The target is a DUF465 domain-containing protein from Pseudomonadota.

Target sequence: MTSTHREDIQRRIIELEVEHRDLDSVIDMLTRDARSEDLQLRRLKKRKLQLKDHIALLKMQLVPDIPA

Starting nanobody binder, numbered sequentially along the chain: AVQLQASGGGFVQPGGSLRLSCAASGFLSEYATMGWFRQAPGKEREFVSAILLALGTTYYADSVKGRFTISRDNSKNTVYLQMNSLRAEDTATYYCARARPNRGLLVDLAGQYDVWGQGTQVTVSS

Predicted structure:
């Protein structure tokens, strides 16, 4: 892996972490609003899990999968 | 970092229309709020409109409801303000701004917005 490629992955992780944090805030806002639609909230929670998984996969690319 | 550029201002006759654009460069979170504010000479900056990007929810100041429409283009990372039935009172410098979501976000308060574009002048001729 080149240093430029590694830097691109690191930048993408940071961007996704910002989106994950922002999405968490939106979910919190909607959870506190009793008029929020349950289906919309479920879709956002599913998206939050997908972001978390994507971040984890990108982080694994930075650290080779080498058993201890 | 995100940078915002407002454009599309100009001179228009009363009753005319203009479309303002706010282009974002750099990283803009899908869950951000984008807002339009305006400031006339000798007046305080006032809220015009906002959109919650992920939810599509829109907000309007009472003075522009029914005349202005805020929208977005996901493919261009751009937010628009369609201004119809323009009046002399709409003459101002228009600014776009970004706020991140937080508990108790008040979309109509300028202090909630942490990134601001340069203004674009709208002049409605008398």
């Amino acid at each position: 892996m080149t240093s430029t490629h590694r830097e691109d992955i690191q930048r993408r992780i940071i961007e996704l972490e910002v989106e994950h944090r922002d999405l968490d805030s939106v979910i919190d806002m909607l959870t506190r609003d009793a008029r929020s639609e349950d289906l919309q909230l479920r879709r956002l929670k599913k998206r939050k899990l997908q972001l978390k998984d994507h971040i984890a996969l990108l982080k694994m690319q930075l650290v080779p999968d080498i058993p201890a | 970092a995100v940078q915002l550029q407002a454009s599309g201002g100009g001179f228009v006759q009363p009753g005319g229309s203009l479309r303002l654009s706010c282009a974002a460069s750099g990283f803009l979170s899908e869950y951000a709020t984008m807002g339009w504010f305006r400031q006339a000479p000798g007046k305080e900056r006032e809220f015009v409109s906002a959109i919650l990007l992920a939810l599509g929810t829109t907000y309007y100041a009472d003075s522009v409801k029914g005349r202005f429409t805020i929208s977005r283009d996901n493919s261009k990372n751009t937010v628009y303000l369609q201004m119809n039935s323009l009046r002399a009172e709409d003459t101002a410098t228009y600014y776009c701004a970004r706020a991140r979501p937080n508990r108790g976000l008040l979309v109509d308060l300028a202090g909630q917005y942490d990134v601001w574009g340069q203004g674009t002048q709208v002049t409605v001729s008398s």

Every structure and outcome here is computed rather than measured, with each effect reflecting how a structure prediction rates the interface.

Q: What does E30Q, in the binder's CDR1 loop, do to the starting design?

A: The mutant is predicted to bind better. Binder Glu30 sits close to target Glu19, putting two negative charges together. Glutamine has a similar length but is neutral, and its amide forms a hydrogen bond with Glu19. Trading repulsion for a hydrogen bond probably explains the gain, and this mutant becomes the running best.

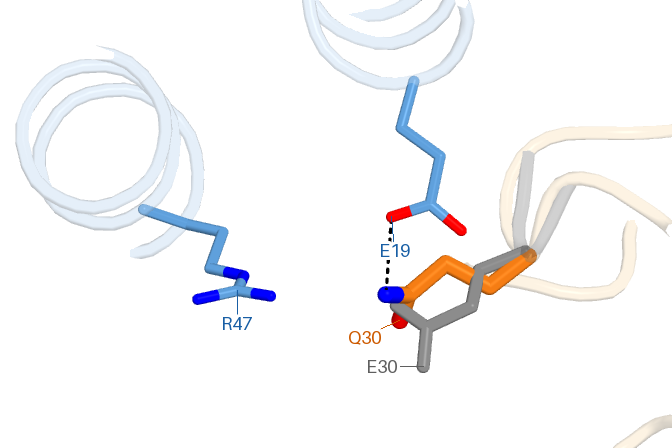
E30Q is shown with target Glu19 and Arg47, with the old side chain in gray, the new one in orange and target residues in blue. Only one of the repeated predictions is pictured each time, with dashes for its possible hydrogen bonds; the text follows the consensus of the predictions, so the two can differ.

Q: How do the CDR1 substitutions S29N and Q30H fare together?

A: They come out far behind the running best in the prediction. Before the change, binder Ser29 hydrogen-bonds to target Asp22, and binder Gln30 to target Glu19. The mutant cannot be placed reliably on the target, so its contacts are unknown. Disturbing those bonds is a plausible cause, but neither substitution can be blamed alone. Both are dropped.

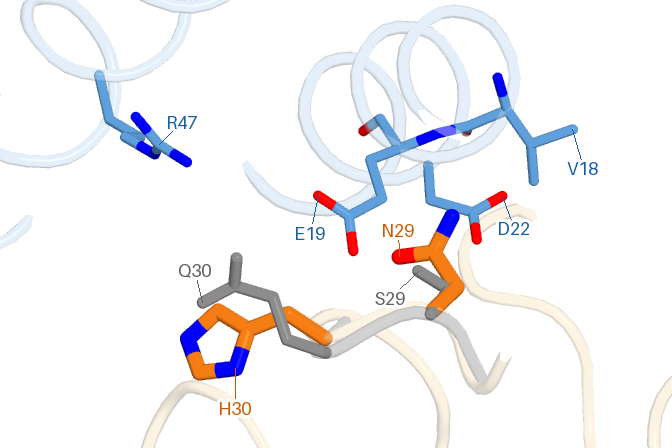
S29N and Q30H are laid onto the earlier design's pose, beside target Val18, Glu19, Asp22 and Arg47.

Q: What happens when N102E puts a negative charge in CDR3?

A: Predicted binding stays about the same. Binder Asn102 only grazes target Ser25 and Met29, and glutamate does likewise. The side chain seems too loosely engaged for its charge to matter, and the running best keeps asparagine.

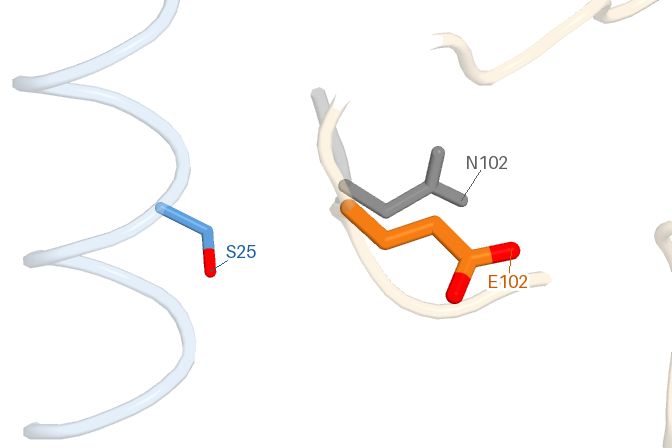
N102E is shown beside target Ser25.

Q: T33V swaps a hydroxyl for a methyl group in CDR1. What is the effect?

A: This mutant comes out ahead in the prediction. Neither threonine nor valine at binder position 33 makes a lasting contact with the target, so the contacts do not explain the gain. An indirect effect on how the loop is supported is possible. T33V joins E30Q in the running best.

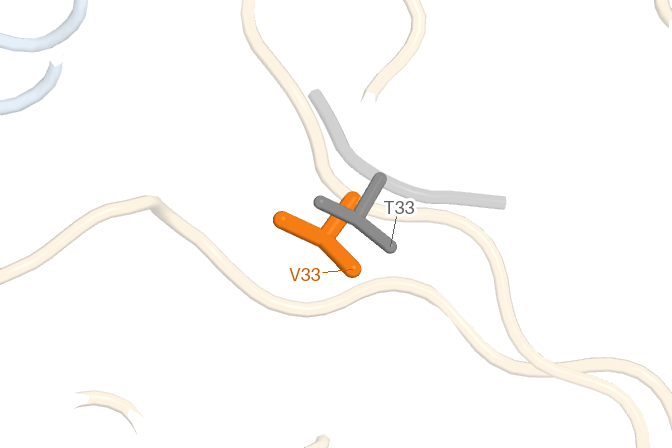
T33V is shown with no target residue near enough to draw.

Q: Where does L52I, which moves a side-chain branch in CDR2, leave the binder?

A: It is predicted to bind worse. Binder Leu52 brushes target Val26, whereas isoleucine brushes target Met29. Elsewhere, binder Leu55 gains packing against target Val26, and binder Tyr31 loses its packing against target Glu19. Both side chains are hydrophobic and equal in size, so shape is the likely cause of this rearrangement. Leucine stays.

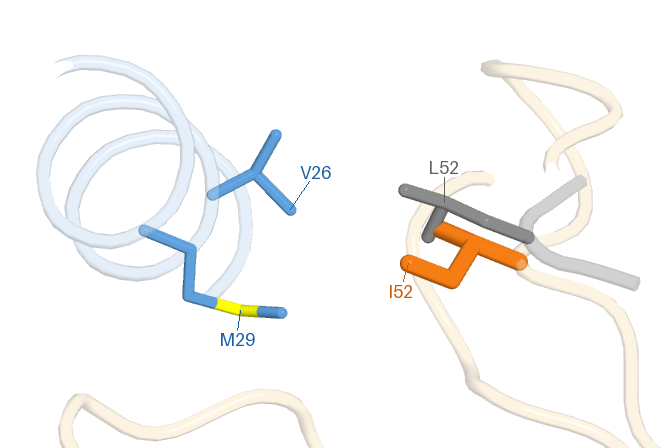
L52I is shown with target Val26 and Met29.

Q: What follows from pairing Y31T in CDR1 with N102S in CDR3?

A: The prediction puts the pair far behind. In the running best, binder Tyr31 lies against target Glu19, Asp22 and Leu23, while binder Asn102 makes only glancing contact. No dependable pose emerges for the mutant. Losing the broad aromatic ring is the likelier cause, although this pair cannot separate the two effects. Neither substitution is kept.

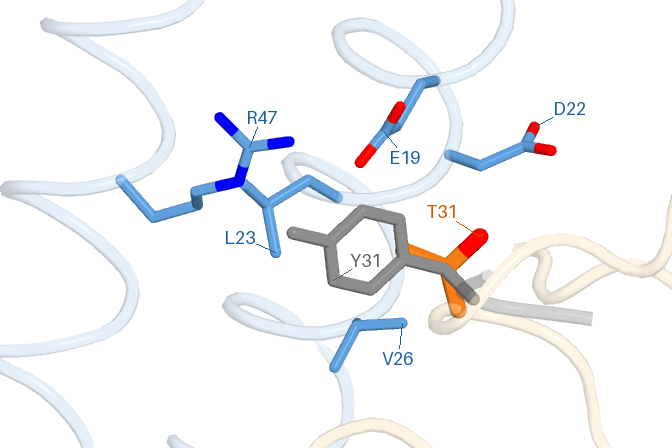
Y31T is shown with target Glu19, Asp22, Leu23, Val26 and Arg47.

Q: How does the binder respond to F27G in CDR1?

A: It is predicted to bind far worse. Binder Phe27 covers Glu15, Val18 and Glu19 on the target helix, where a ring can rest on both the valine and the carbon stems of the glutamates. Glycine holds no contact there. Hydrogen bonds from binder Ser29 and from the backbones of binder Gln30 and Pro101 also disappear, and new contacts through binder Tyr31 and Leu52 apparently do not compensate. Phe27 seems to anchor the loop and is retained.

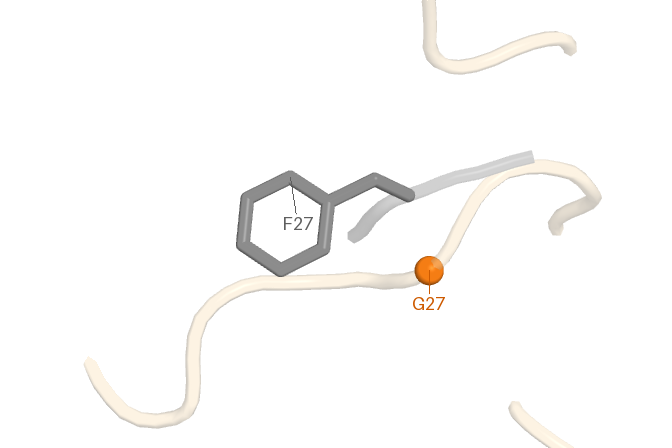
F27G is shown with the old binder laid onto the new pose and no target residue within drawing range.

Q: What is the result of S29Y, also in CDR1?

A: The mutant falls far behind in the prediction. Binder Ser29 hydrogen-bonds to target Asp22, but tyrosine finds no stable partner. Binder Phe27 also loses its hold on target Glu15, Val18 and Glu19, although binder Tyr31 and Leu52 pick up contacts. The ring probably cannot fit where the small hydroxyl sits, and so displaces this part of the loop. Serine stays.

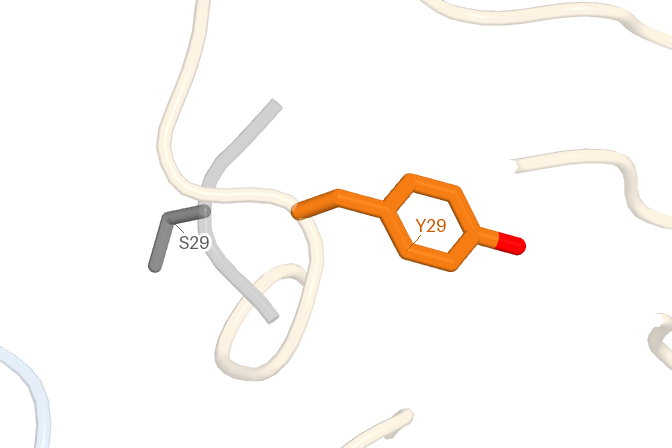
S29Y is shown with the old binder overlaid on the new pose and no target residue close enough to include.

Q: F27M puts a flexible hydrophobic side chain in CDR1. How does it compare with the running best?

A: Predicted binding is far worse. Methionine keeps none of the packing that binder Phe27 makes with target Glu15, Val18 and Glu19. As with glycine, the hydrogen bonds from binder Ser29 and the Gln30 backbone vanish, while new packing appears around target Val26. Hydrophobicity alone seems insufficient, which suggests that the flat, rigid ring matters. The substitution is dropped.

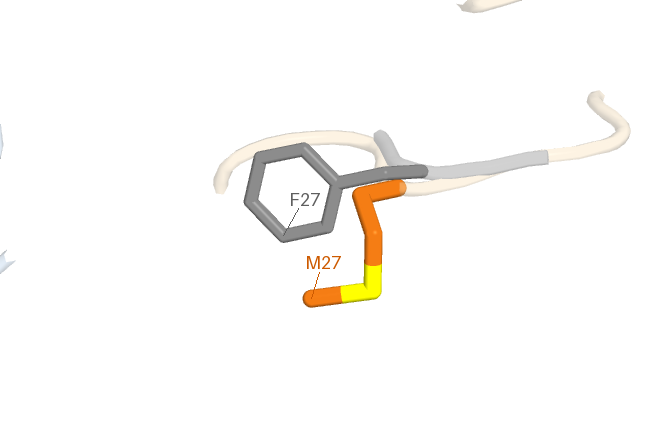
F27M is shown with the old binder superimposed on the new pose and no target residue near enough to appear.

Q: What do L106N and D114A, both in CDR3, do in combination?

A: Together they come out ahead in the prediction. Neither position touches the target consistently, before or after, but the pose shifts. Binder Ser29 now packs against target Glu19, binder Leu52 meets target Met29, and binder Tyr59 hydrogen-bonds to target Asp33. Binder Arg100 also ceases to sit near the like charge of target Arg21. These changes may outweigh the loss of backbone hydrogen bonds to target Glu19 and Ser25. Neither substitution can take the credit alone, and both enter the running best.

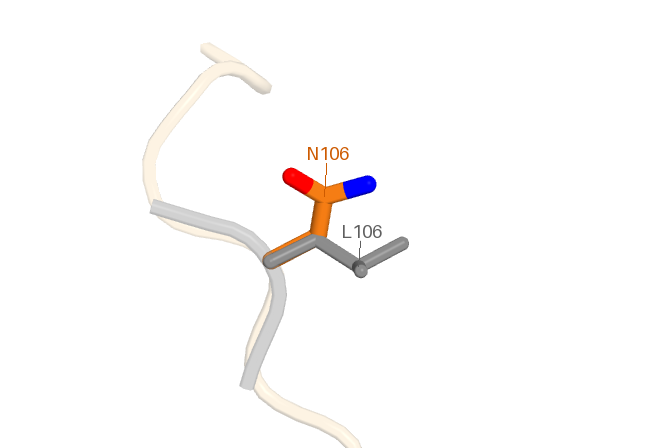
L106N is shown with the old binder laid onto the new pose and no target residue close enough to draw.

Q: What comes of adding a side chain in CDR3 with G104H?

A: The mutant is about level with the running best in the prediction. Binder Gly104 hydrogen-bonds to target Asp28 through its backbone, and histidine preserves that bond. The added ring appears to contribute little, and glycine remains.

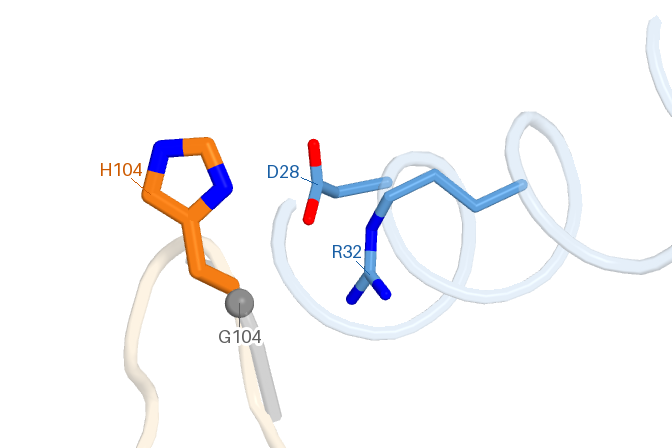
G104H is shown with target Asp28 and Arg32.

Q: How does a mutant with R98G and P101V in CDR3 perform?

A: It is predicted to bind far worse. In the running best, binder Arg98 forms a salt bridge with target Asp22, and binder Pro101 rests against target Arg21 and Asp22. The mutant's placement is too uncertain to assign contacts. Glycine removes the positive charge and valine removes proline's backbone constraint, so either or both could be responsible. Neither is carried forward.

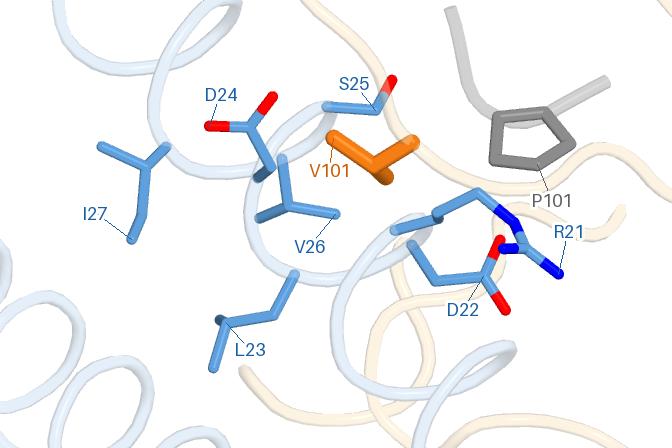
P101V is laid onto the earlier design's pose, beside target residues Arg21 through Ile27.

Q: A32G removes a methyl group from CDR1. What is the outcome?

A: The mutant lands far behind in the prediction. Alanine and glycine both make only slight contact with target Asp22, and binder Tyr31 even gains packing against target Arg47, so the contacts do not account for the loss. Glycine might make the loop too flexible. The running best keeps Ala32.

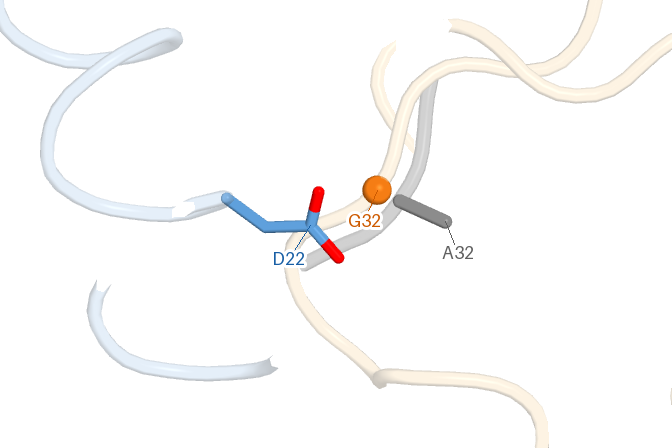
A32G is shown beside target Asp22.

Q: How does G104S, a small polar substitution in CDR3, fare?

A: The prediction shows little change. Serine keeps the backbone hydrogen bond to target Asp28, just as glycine and histidine do. A bond made by the main chain would explain why such different residues are tolerated here. The running best is unchanged.

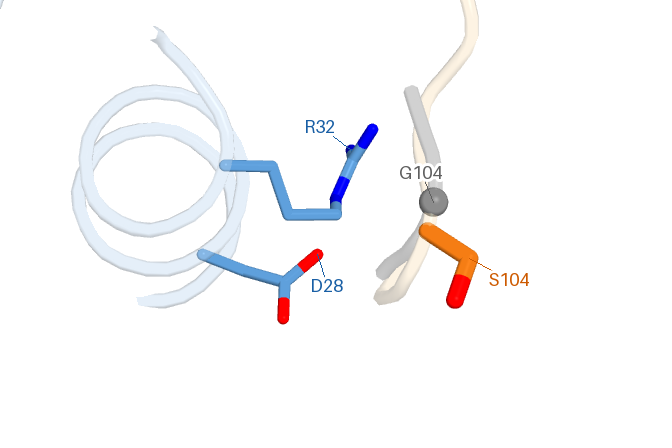
G104S is shown with target Asp28 and Arg32.

Q: What happens with Q30R in CDR1 alongside N102A in CDR3?

A: The mutant is predicted to bind about as well as the running best. Where binder Gln30 hydrogen-bonds to target Glu19, arginine offers that residue a salt bridge, packing and a backbone hydrogen bond. It also approaches target Arg12, and that repulsion may offset the benefit. Binder Ala102 keeps the backbone hydrogen bond that asparagine makes to target Ser25 in this pose. The separate effects are unresolved, and neither substitution is adopted.

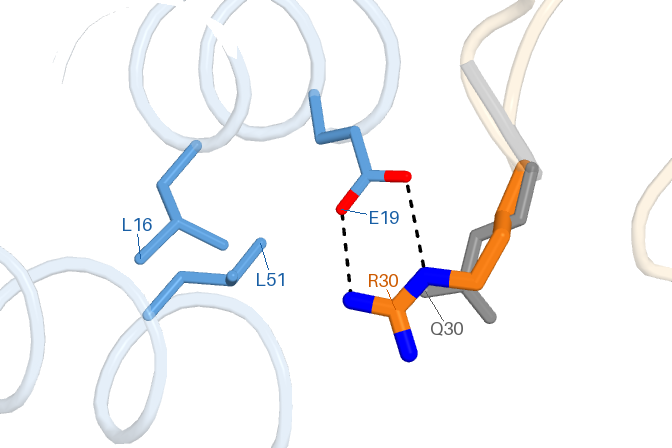
Q30R is shown with target Leu16, Glu19 and Leu51.

Q: Y31L exchanges an aromatic side chain in CDR1 for an aliphatic one. What follows?

A: This mutant comes out far behind in the prediction. Leucine still meets tyrosine's partners, target Glu19, Asp22 and Leu23, and adds target Val26. Other contacts appear too, including a salt bridge from binder Arg100 to target Asp22. However, binder Phe27 loses its packing against target Glu15, Val18 and Glu19. Tyrosine may help position the loop so that Phe27 can settle on the helix, and it is retained.

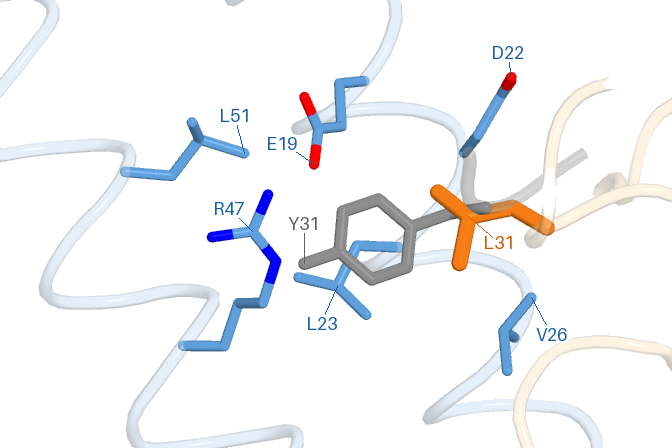
Y31L is shown with target Glu19, Asp22, Leu23, Val26, Arg47 and Leu51.

Q: What does Y31I do at the same position?

A: Binding is predicted to be far worse. Binder Tyr31 spans target Glu19, Asp22 and Leu23, whereas isoleucine yields no trustworthy pose to compare. Taken with leucine and the threonine-containing pair, this suggests that smaller, branched side chains cannot stand in for the ring. Tyrosine stays.

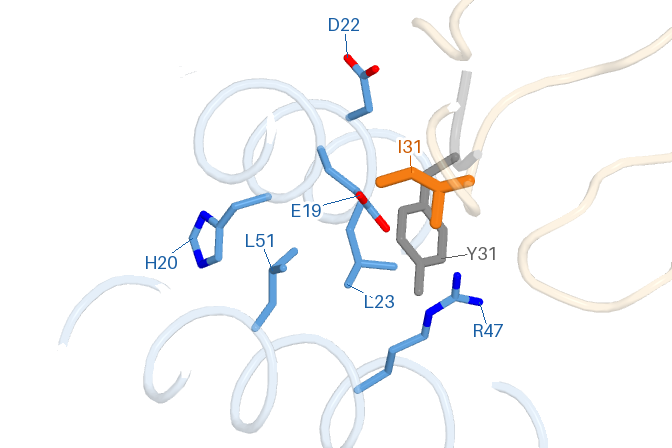
Y31I is shown with target Glu19, His20, Asp22, Leu23, Arg47 and Leu51.

Q: How does S29Y in CDR1 fare now that the running best includes L106N and D114A?

A: It again comes out far behind in the prediction. Binder Ser29 packs against target Glu19 and hydrogen-bonds to target Asp22, while tyrosine leans on target Val18 instead. Binder Phe27 also loses its contact with target Glu19. In both backgrounds the larger residue gives up the hydrogen bond and disturbs Phe27, which points to limited room. The substitution is dropped.

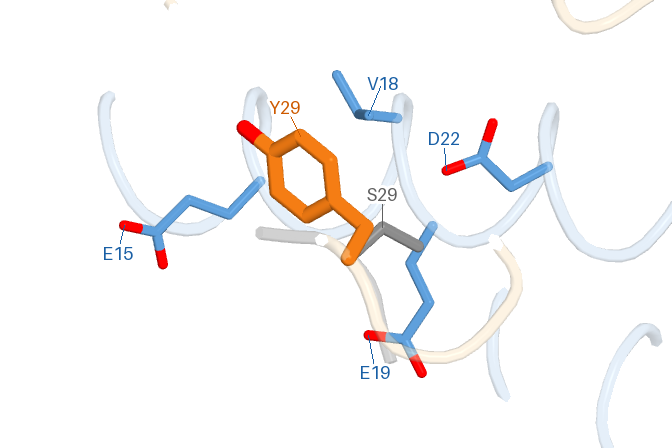
S29Y is shown with target Glu15, Val18, Glu19 and Asp22.

The best design overall carries E30Q, T33V, L106N and D114A. It is predicted to bind far better than the starting design, and its interface is modelled with confidence.

Final sequence: AVQLQASGGGFVQPGGSLRLSCAASGFLSQYAVMGWFRQAPGKEREFVSAILLALGTTYYADSVKGRFTISRDNSKNTVYLQMNSLRAEDTATYYCARARPNRGLNVDLAGQYAVWGQGTQVTVSS

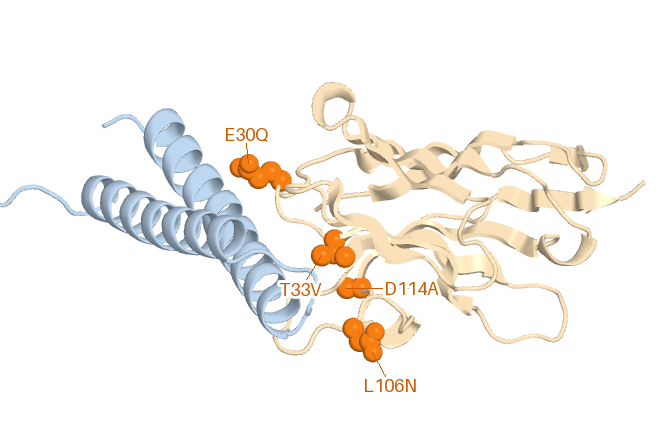
The whole final complex is shown with the target in pale blue, the binder in pale orange and the side chains that differ from the start as orange spheres.

The predictions favor a binder whose CDR1 fits closely along the target helix from Glu15 to Leu23. That means phenylalanine at binder position 27 and tyrosine at 31 to lie across the helix, with a small hydrogen-bonding serine at 29 for target Asp22. At binder position 30, neutral glutamine suits target Glu19 better than another acid does, while arginine, tried only in a pair, brings no clear gain.

Further along, the favored pose sets hydrophobic binder Leu52, Leu55, Leu105 and Val107 around target Met29 and Leu30, with binder Tyr59 bonded to target Asp33. Binder Arg98 and Arg103 supply positive charge to target Asp22 and Asp24 respectively, and binder Pro101 lies against the helix. Most of these roles are read from the modelled structure and are not tested singly. Binder positions 102 and 104 bond through the backbone and accept some variety. Away from direct contact, the predictions prefer binder Val33 and the combination of Asn106 with Ala114.

They disfavor a negative charge at binder position 30, a bulky ring at 29, loss of either ring at 27 or 31, glycine at 32, isoleucine at 52, and removing Arg98 and Pro101 together. In none of these mutants do new contacts elsewhere make up for the predicted loss when binder Phe27 is dislodged.